The starting design was a nanobody with no settled seat on its target, an AlpA family transcriptional regulator from Hyphomicrobiales: the prediction could not place it with confidence. Every structure and every verdict on binding here came from calculation, not measurement.

The target sequence was: MGVDTFLRLEAVKQATGLGRSSIYMLMGEAKFPKPVKLNDDGGKAVAWLASEIAEWQRQRVAARDRVAA

The nanobody began as: AVQLQASGGGFVQPGGSLRLSCAASGFTHDNLAMGWFRQAPGKEREFVSAIYLSDGSTYYADSVKGRFTISRDNSKNTVYLQMNSLRAEDTATYYCARPGSWVASSRLRLSNFAVWGQGTQVTVSS

Backbone model:
Amino acid sequence: MGVDTFLRLEAVKQATGLGRSSIYMLMGEAKFPKPVKLNDDGGKAVAWLASEIAEWQRQRVAARDRVAA
Amino acid sequence: AVQLQASGGGFVQPGGSLRLSCAASGFTHDNLAMGWFRQAPGKEREFVSAIYLSDGSTYYADSVKGRFTISRDNSKNTVYLQMNSLRAEDTATYYCARPGSWVASSRLRLSNFAVWGQGTQVTVSS
């Protein structure tokens, strides 16, 4: 229950196999975890919670297994 | 905008059953979760149950586990809450809701739900 790991975009791409365009498309469709802002200056630096990426991954695996044939 | 319509409430004896329905209309994106909350007089609205569209997984508040079952009909954009073994403390207005975006199961709480239906009253009394 301690510190979660922040994953920058490149780490998220590696973990999910998705490209930048796909990640942002899925976020726009409300189908992918939203990132947190890393600073208060209105800048663009964001990161994703590793625990939320992991849960998203588990949901993807479960969806495949429920349709298994 | 998406609109949610909850129905199926009513008066029932303790130990009885009811099935609530939540129909969605006015569609913009697939939501990955839909859920039920309830609010008894003088109390805060509390989480009851949720189901994810992405994998069909279900989640329940401890107070309703084993008694309530959430399900959905993909073809009708409808979610159901089967309520069995009803107790007096289940008396409340029941609301269906969904988040504005993807939400982890650990964050299925009131503050993360953005779209709400009108409530339907469930009254359990002998």

Mutations were always in the nanobody, and numbering ran sequentially along each chain, without an antibody scheme.

The first mutant changed H to T at position 29 in CDR1, plus S to T at 105 and R to I at 107 in CDR3. The old residues had no assignable contacts. It came out behind in the prediction and remained unplaced, leaving no structural explanation.

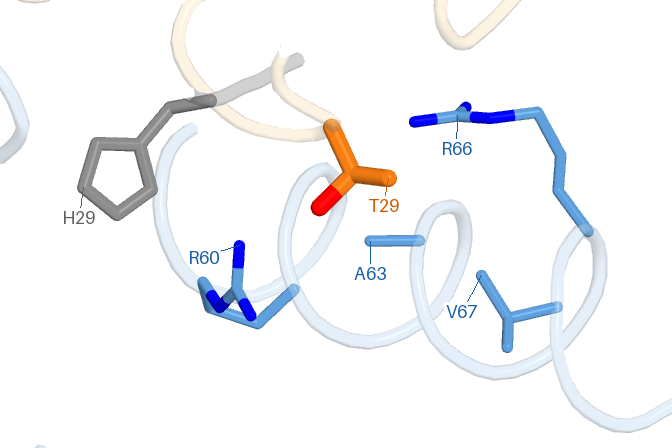
H to T at position 29 near target R60, A63, R66 and V67, with the old side chain gray, the new orange and the target blue. These views use one predicted model apiece and draw its polar contacts as dashes; some don't hold up in repeat predictions, and the text doesn't count them.

Again from the start came Y to W at position 52 in CDR2 and W to L at 102 in CDR3, neither with known partners. The calculation disfavored the pair and offered no reliable pose to interpret.

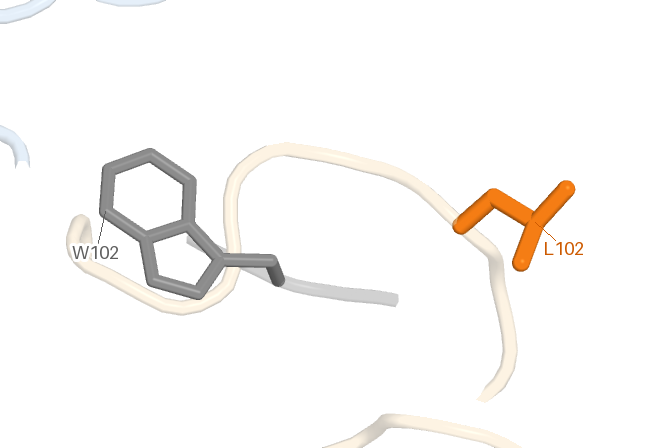
W to L at position 102, with no target residue close enough to draw.

Next was D to P at position 55 in CDR2, where the aspartate had no defined contacts. This was predicted to be strongly beneficial and became the current lead. The nanobody now had a definite seat, with P55 against target Q59 and A62 and its backbone hydrogen-bonded to target R66. Proline may have stiffened the loop while offering the target helix a nonpolar surface.

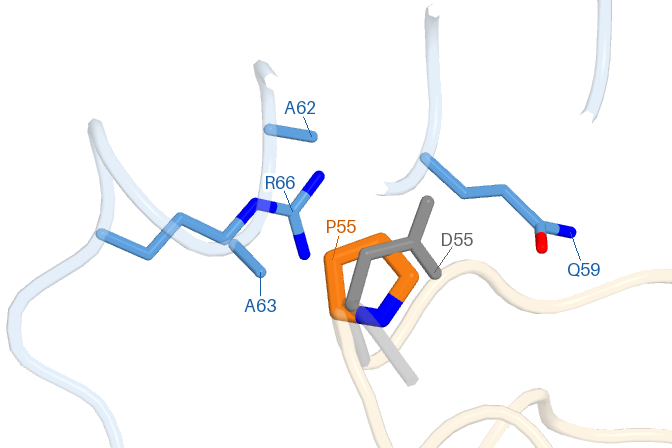
D to P at position 55, with target Q59, A62, A63 and R66.

On that background came S to Y at position 54 in CDR2 and P to A at 99 in CDR3. S54 had grazed target R60 and A63, while P99 had no consistent partner. The mutant fell behind in the prediction. Y54 lay against target A62, A63 and R66, hydrogen-bonding to the arginine. Binder N31 traded target K31 for Q59, which P55 no longer packed against, so accommodating the ring may have cost useful contacts.

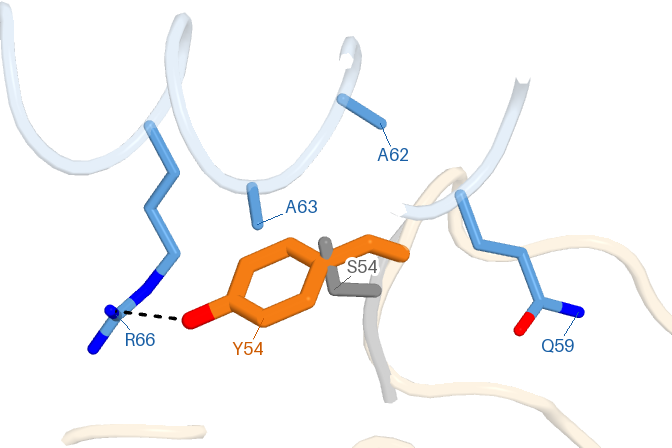
S to Y at position 54, with target Q59, A62, A63 and R66.

S to Y at position 54 was then tried alone, replacing the same light touch on target R60 and A63. It was strongly disfavored by the calculation, and the pose became uncertain. Evidently A99 had softened the loss in the previous mutant, though not through direct contact.

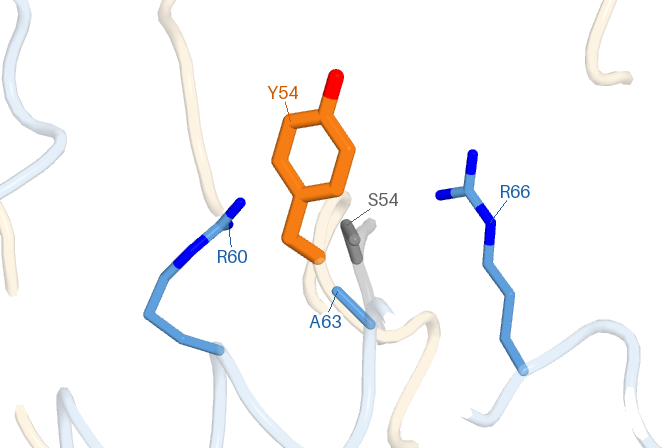
S to Y at position 54, with target R60, A63 and R66.

Another mutant combined D to E at position 30 in CDR1, Y to L at 52 and A to Y at 104 in CDR3. D30 had no stable contact, Y52 rested on target Q59, and A104 brushed target E52 and E55. The prediction put it far behind the current lead. No dependable pose remained, perhaps because one ring was lost or another crowded the helix.

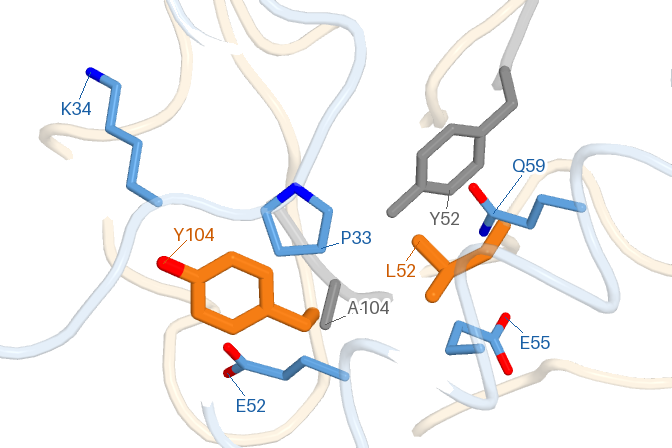
A to Y at position 104 and Y to L at 52, with target P33, K34, E52, E55 and Q59.

Then S to Y at position 54, beside target R60 and A63, was paired with V to I at 103, a CDR3 residue without a regular partner. This was predicted to be highly deleterious. The nanobody could not be placed, so isoleucine had not rescued the tyrosine.

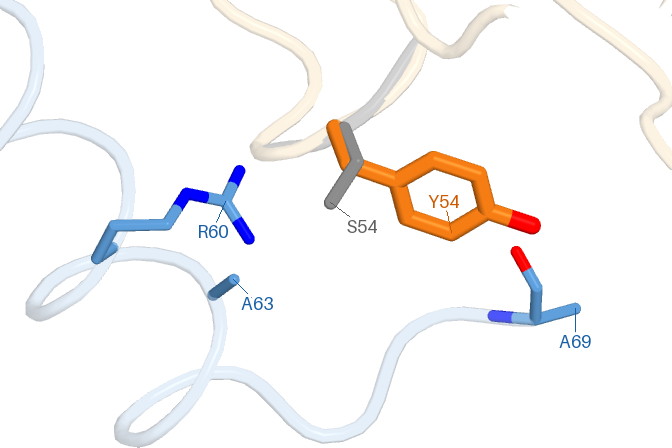
S to Y at position 54, with target R60, A63 and A69.

A to E at position 104 replaced a methyl group just reaching target E52 and E55. The calculation strongly disfavored it. The defined pose vanished, plausibly because the new carboxylate was repelled by those glutamates.

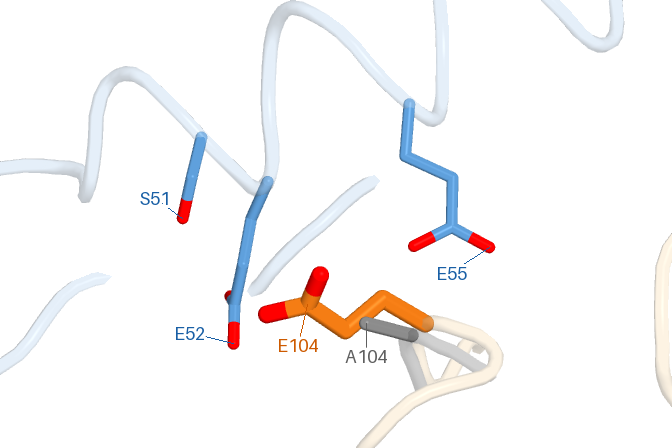
A to E at position 104, with target S51, E52 and E55.

The next mutant joined L to G at position 32 in CDR1 with S to Y at 54 and P to A at 99. L32 had leaned on target A30, S54 had skimmed target R60 and A63, and P99 had no lasting contact. It came out ahead in the prediction, and all three mutations entered the current lead.

Y54 now lay against target K31 and R60 and hydrogen-bonded to R60, a natural arrangement for tyrosine among long, basic side chains. Binder N31 exchanged its hydrogen bond to target K31 for a backbone pairing with target E29, and binder S57 met target Q59, although W102 lost its packing there. The other two mutations had been disfavored without G32, so glycine made the difference in this combination, perhaps by letting the loops resettle.

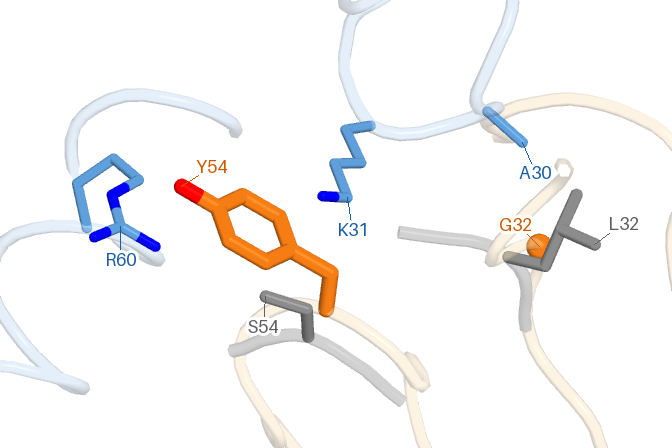
S to Y at position 54 and L to G at 32, with target A30, K31 and R60.

From there came G to L at position 32, Y to S at 54 and P to E at 55. G32 had grazed target E29 and A30, Y54 had engaged target K31 and R60, and P55 had met target Q59, A63 and R66. The result trailed far behind in the prediction. It had no reliable pose, probably because residues that had shaped the fit were removed together.

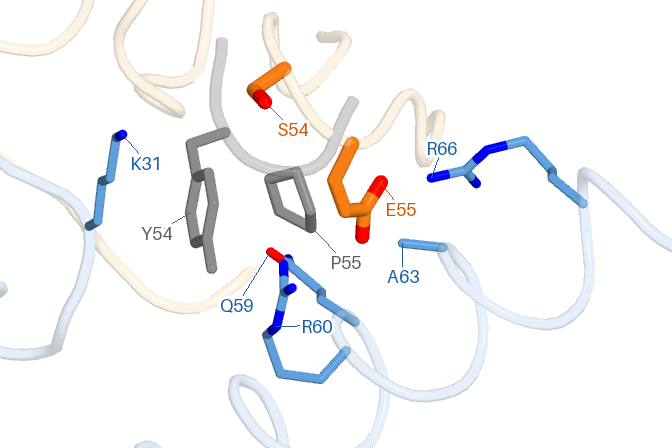
P to E at position 55 and Y to S at 54, with target K31, Q59, R60, A63 and R66.

Y to T at position 59 in CDR2 was then combined with V to I at 103. Binder Y59 had lightly touched target E55 and Q59, while V103 had no persistent contact. The calculation favored this mutant, making it the current lead. Neither new residue held the target steadily, but binder W102 regained its packing against target Q59. The benefit was presumably indirect and could not be assigned to either mutation.

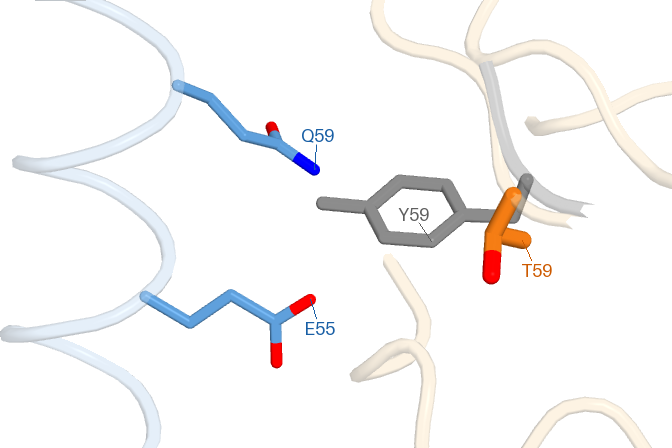
Y to T at position 59, with target E55 and Q59.

Next came D to T at position 30, W to K at 102 and R to M at 107. D30 had brushed target E29 and A30. W102 had nestled among target F32, P33, E52, E55, W56 and Q59, hydrogen-bonding to the last, and R107 had formed a salt bridge with target E52. The set was predicted to be severely deleterious. No clear pose survived, likely reflecting loss of the indole, the charge pair or both.

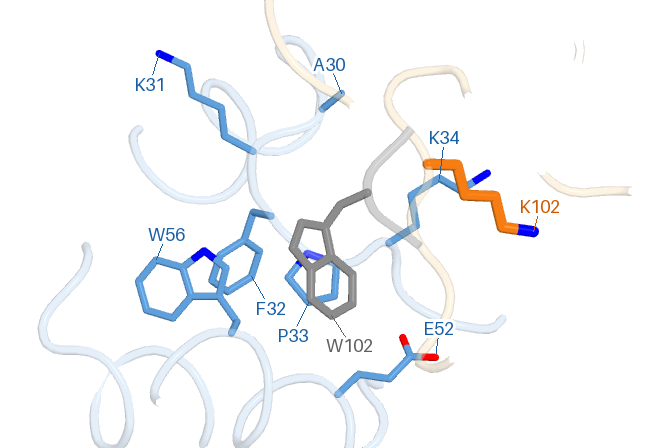
W to K at position 102, with target residues including F32, P33, E52 and W56.

Another mutant carried D to Y at position 30, Y to F at 52 and Y to S at 54. On the target, the old residues had respectively grazed E29 and A30, rested on Q59, and held K31 and R60. It came out far behind in the prediction. Y30 met target A30, F52 kept target Q59, and S54 reached target K31 but not R60. Binder N31, W102 and A104 also lost contacts. Releasing R60 may have mattered, though no mutation was isolated.

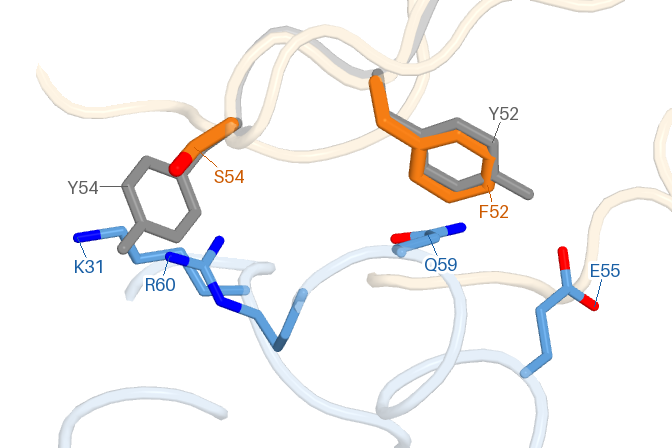
Y to S at position 54 and Y to F at 52, with target K31, E55, Q59 and R60.

D to N at position 30, P to N at 55 and R to P at 107 followed. D30 had skimmed target E29 and A30, P55 had sat against target Q59 and A63, and R107 had paired with target E52. The calculation heavily disfavored them. Placement became uncertain, possibly through altered loop shapes and the missing salt bridge.

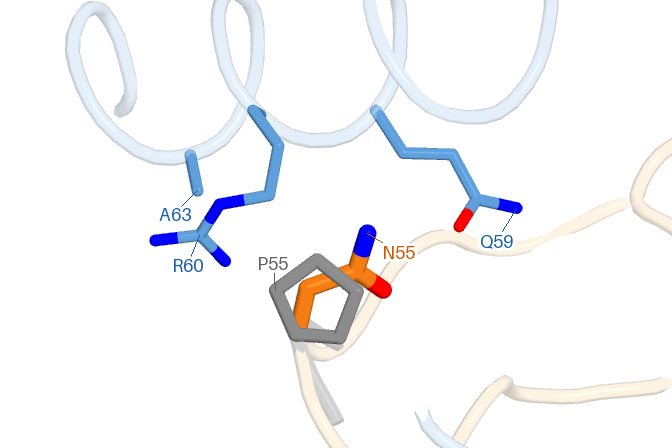
P to N at position 55, with target Q59, R60 and A63.

R to Q at position 107 changed only the partner of target E52. It was predicted to be strongly deleterious. Q107 found no steady contact, and CDR1 shifted, its backbone pairing moving from binder N31 and target E29 to binder G32 and target A30. Neutral glutamine could not form the salt bridge, which suggested that the charge pair mattered.

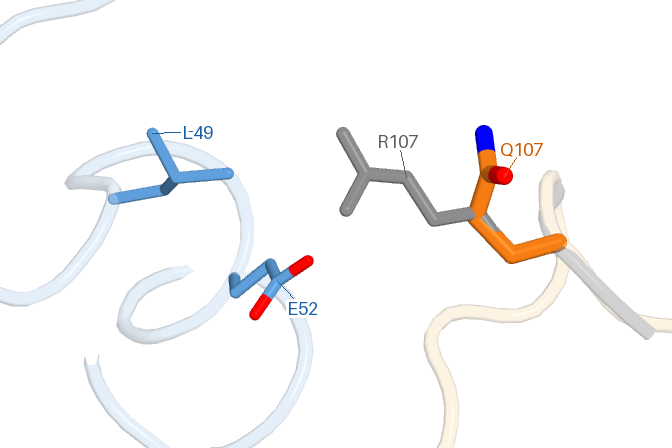
R to Q at position 107, with target L49 and E52.

Then came G to E at position 56 in CDR2, with G to A at 100 and S to G at 105 in CDR3. The glycines had just reached target R66 and A30, respectively, while S105 had hydrogen-bonded to target E55 through both backbone and side chain. The prediction left this mutant far behind. It lacked a trustworthy pose, perhaps because the hydroxyl was gone or the loops needed their glycines.

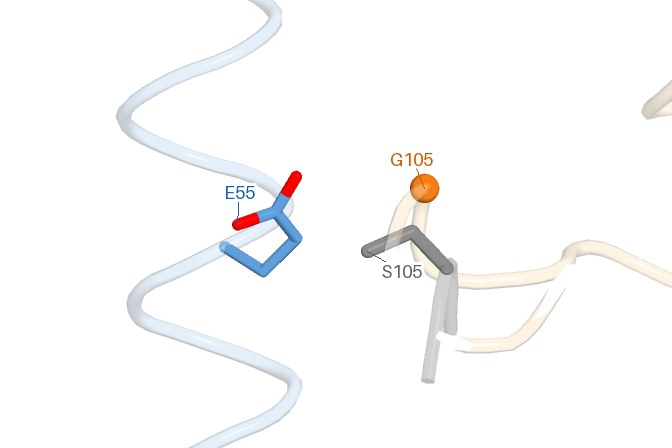
S to G at position 105, with target E55.

The best design overall therefore carried L to G at position 32, S to Y at 54, D to P at 55, Y to T at 59, P to A at 99 and V to I at 103. It came out far ahead of the start in the prediction, with a moderately confident interface.

Its sequence was: AVQLQASGGGFVQPGGSLRLSCAASGFTHDNGAMGWFRQAPGKEREFVSAIYLYPGSTTYADSVKGRFTISRDNSKNTVYLQMNSLRAEDTATYYCARAGSWIASSRLRLSNFAVWGQGTQVTVSS

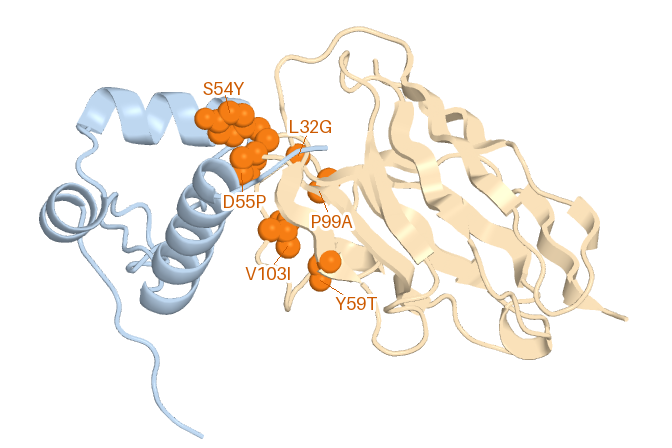
The final complex, with the target pale blue, the binder pale orange and side chains differing from the start as orange spheres.

So what did this target want from a binder? In CDR3, the predictions favored tryptophan at 102 against target F32, P33 and W56. Facing the target's acidic E52 and E55, they favored a small residue at 104, a hydrogen-bonding serine at 105 and a positive arginine at 107. In CDR2, they favored proline at 55 against target Q59 and A63, with binder Y52 and S57 also on Q59. Tyrosine at 54 suited target K31 and R60, but came out ahead only alongside glycine at 32 and alanine at 99. Binder N31, bonded to the backbone of target E29, and binder S101, against target K34, completed the modelled interface.

The clearest things to avoid, by these predictions, were an acid at 104, a neutral replacement at 107, and tyrosine at 54 on its own. Replacing W102 or S105 was also disfavored, although that evidence came only from combined mutations.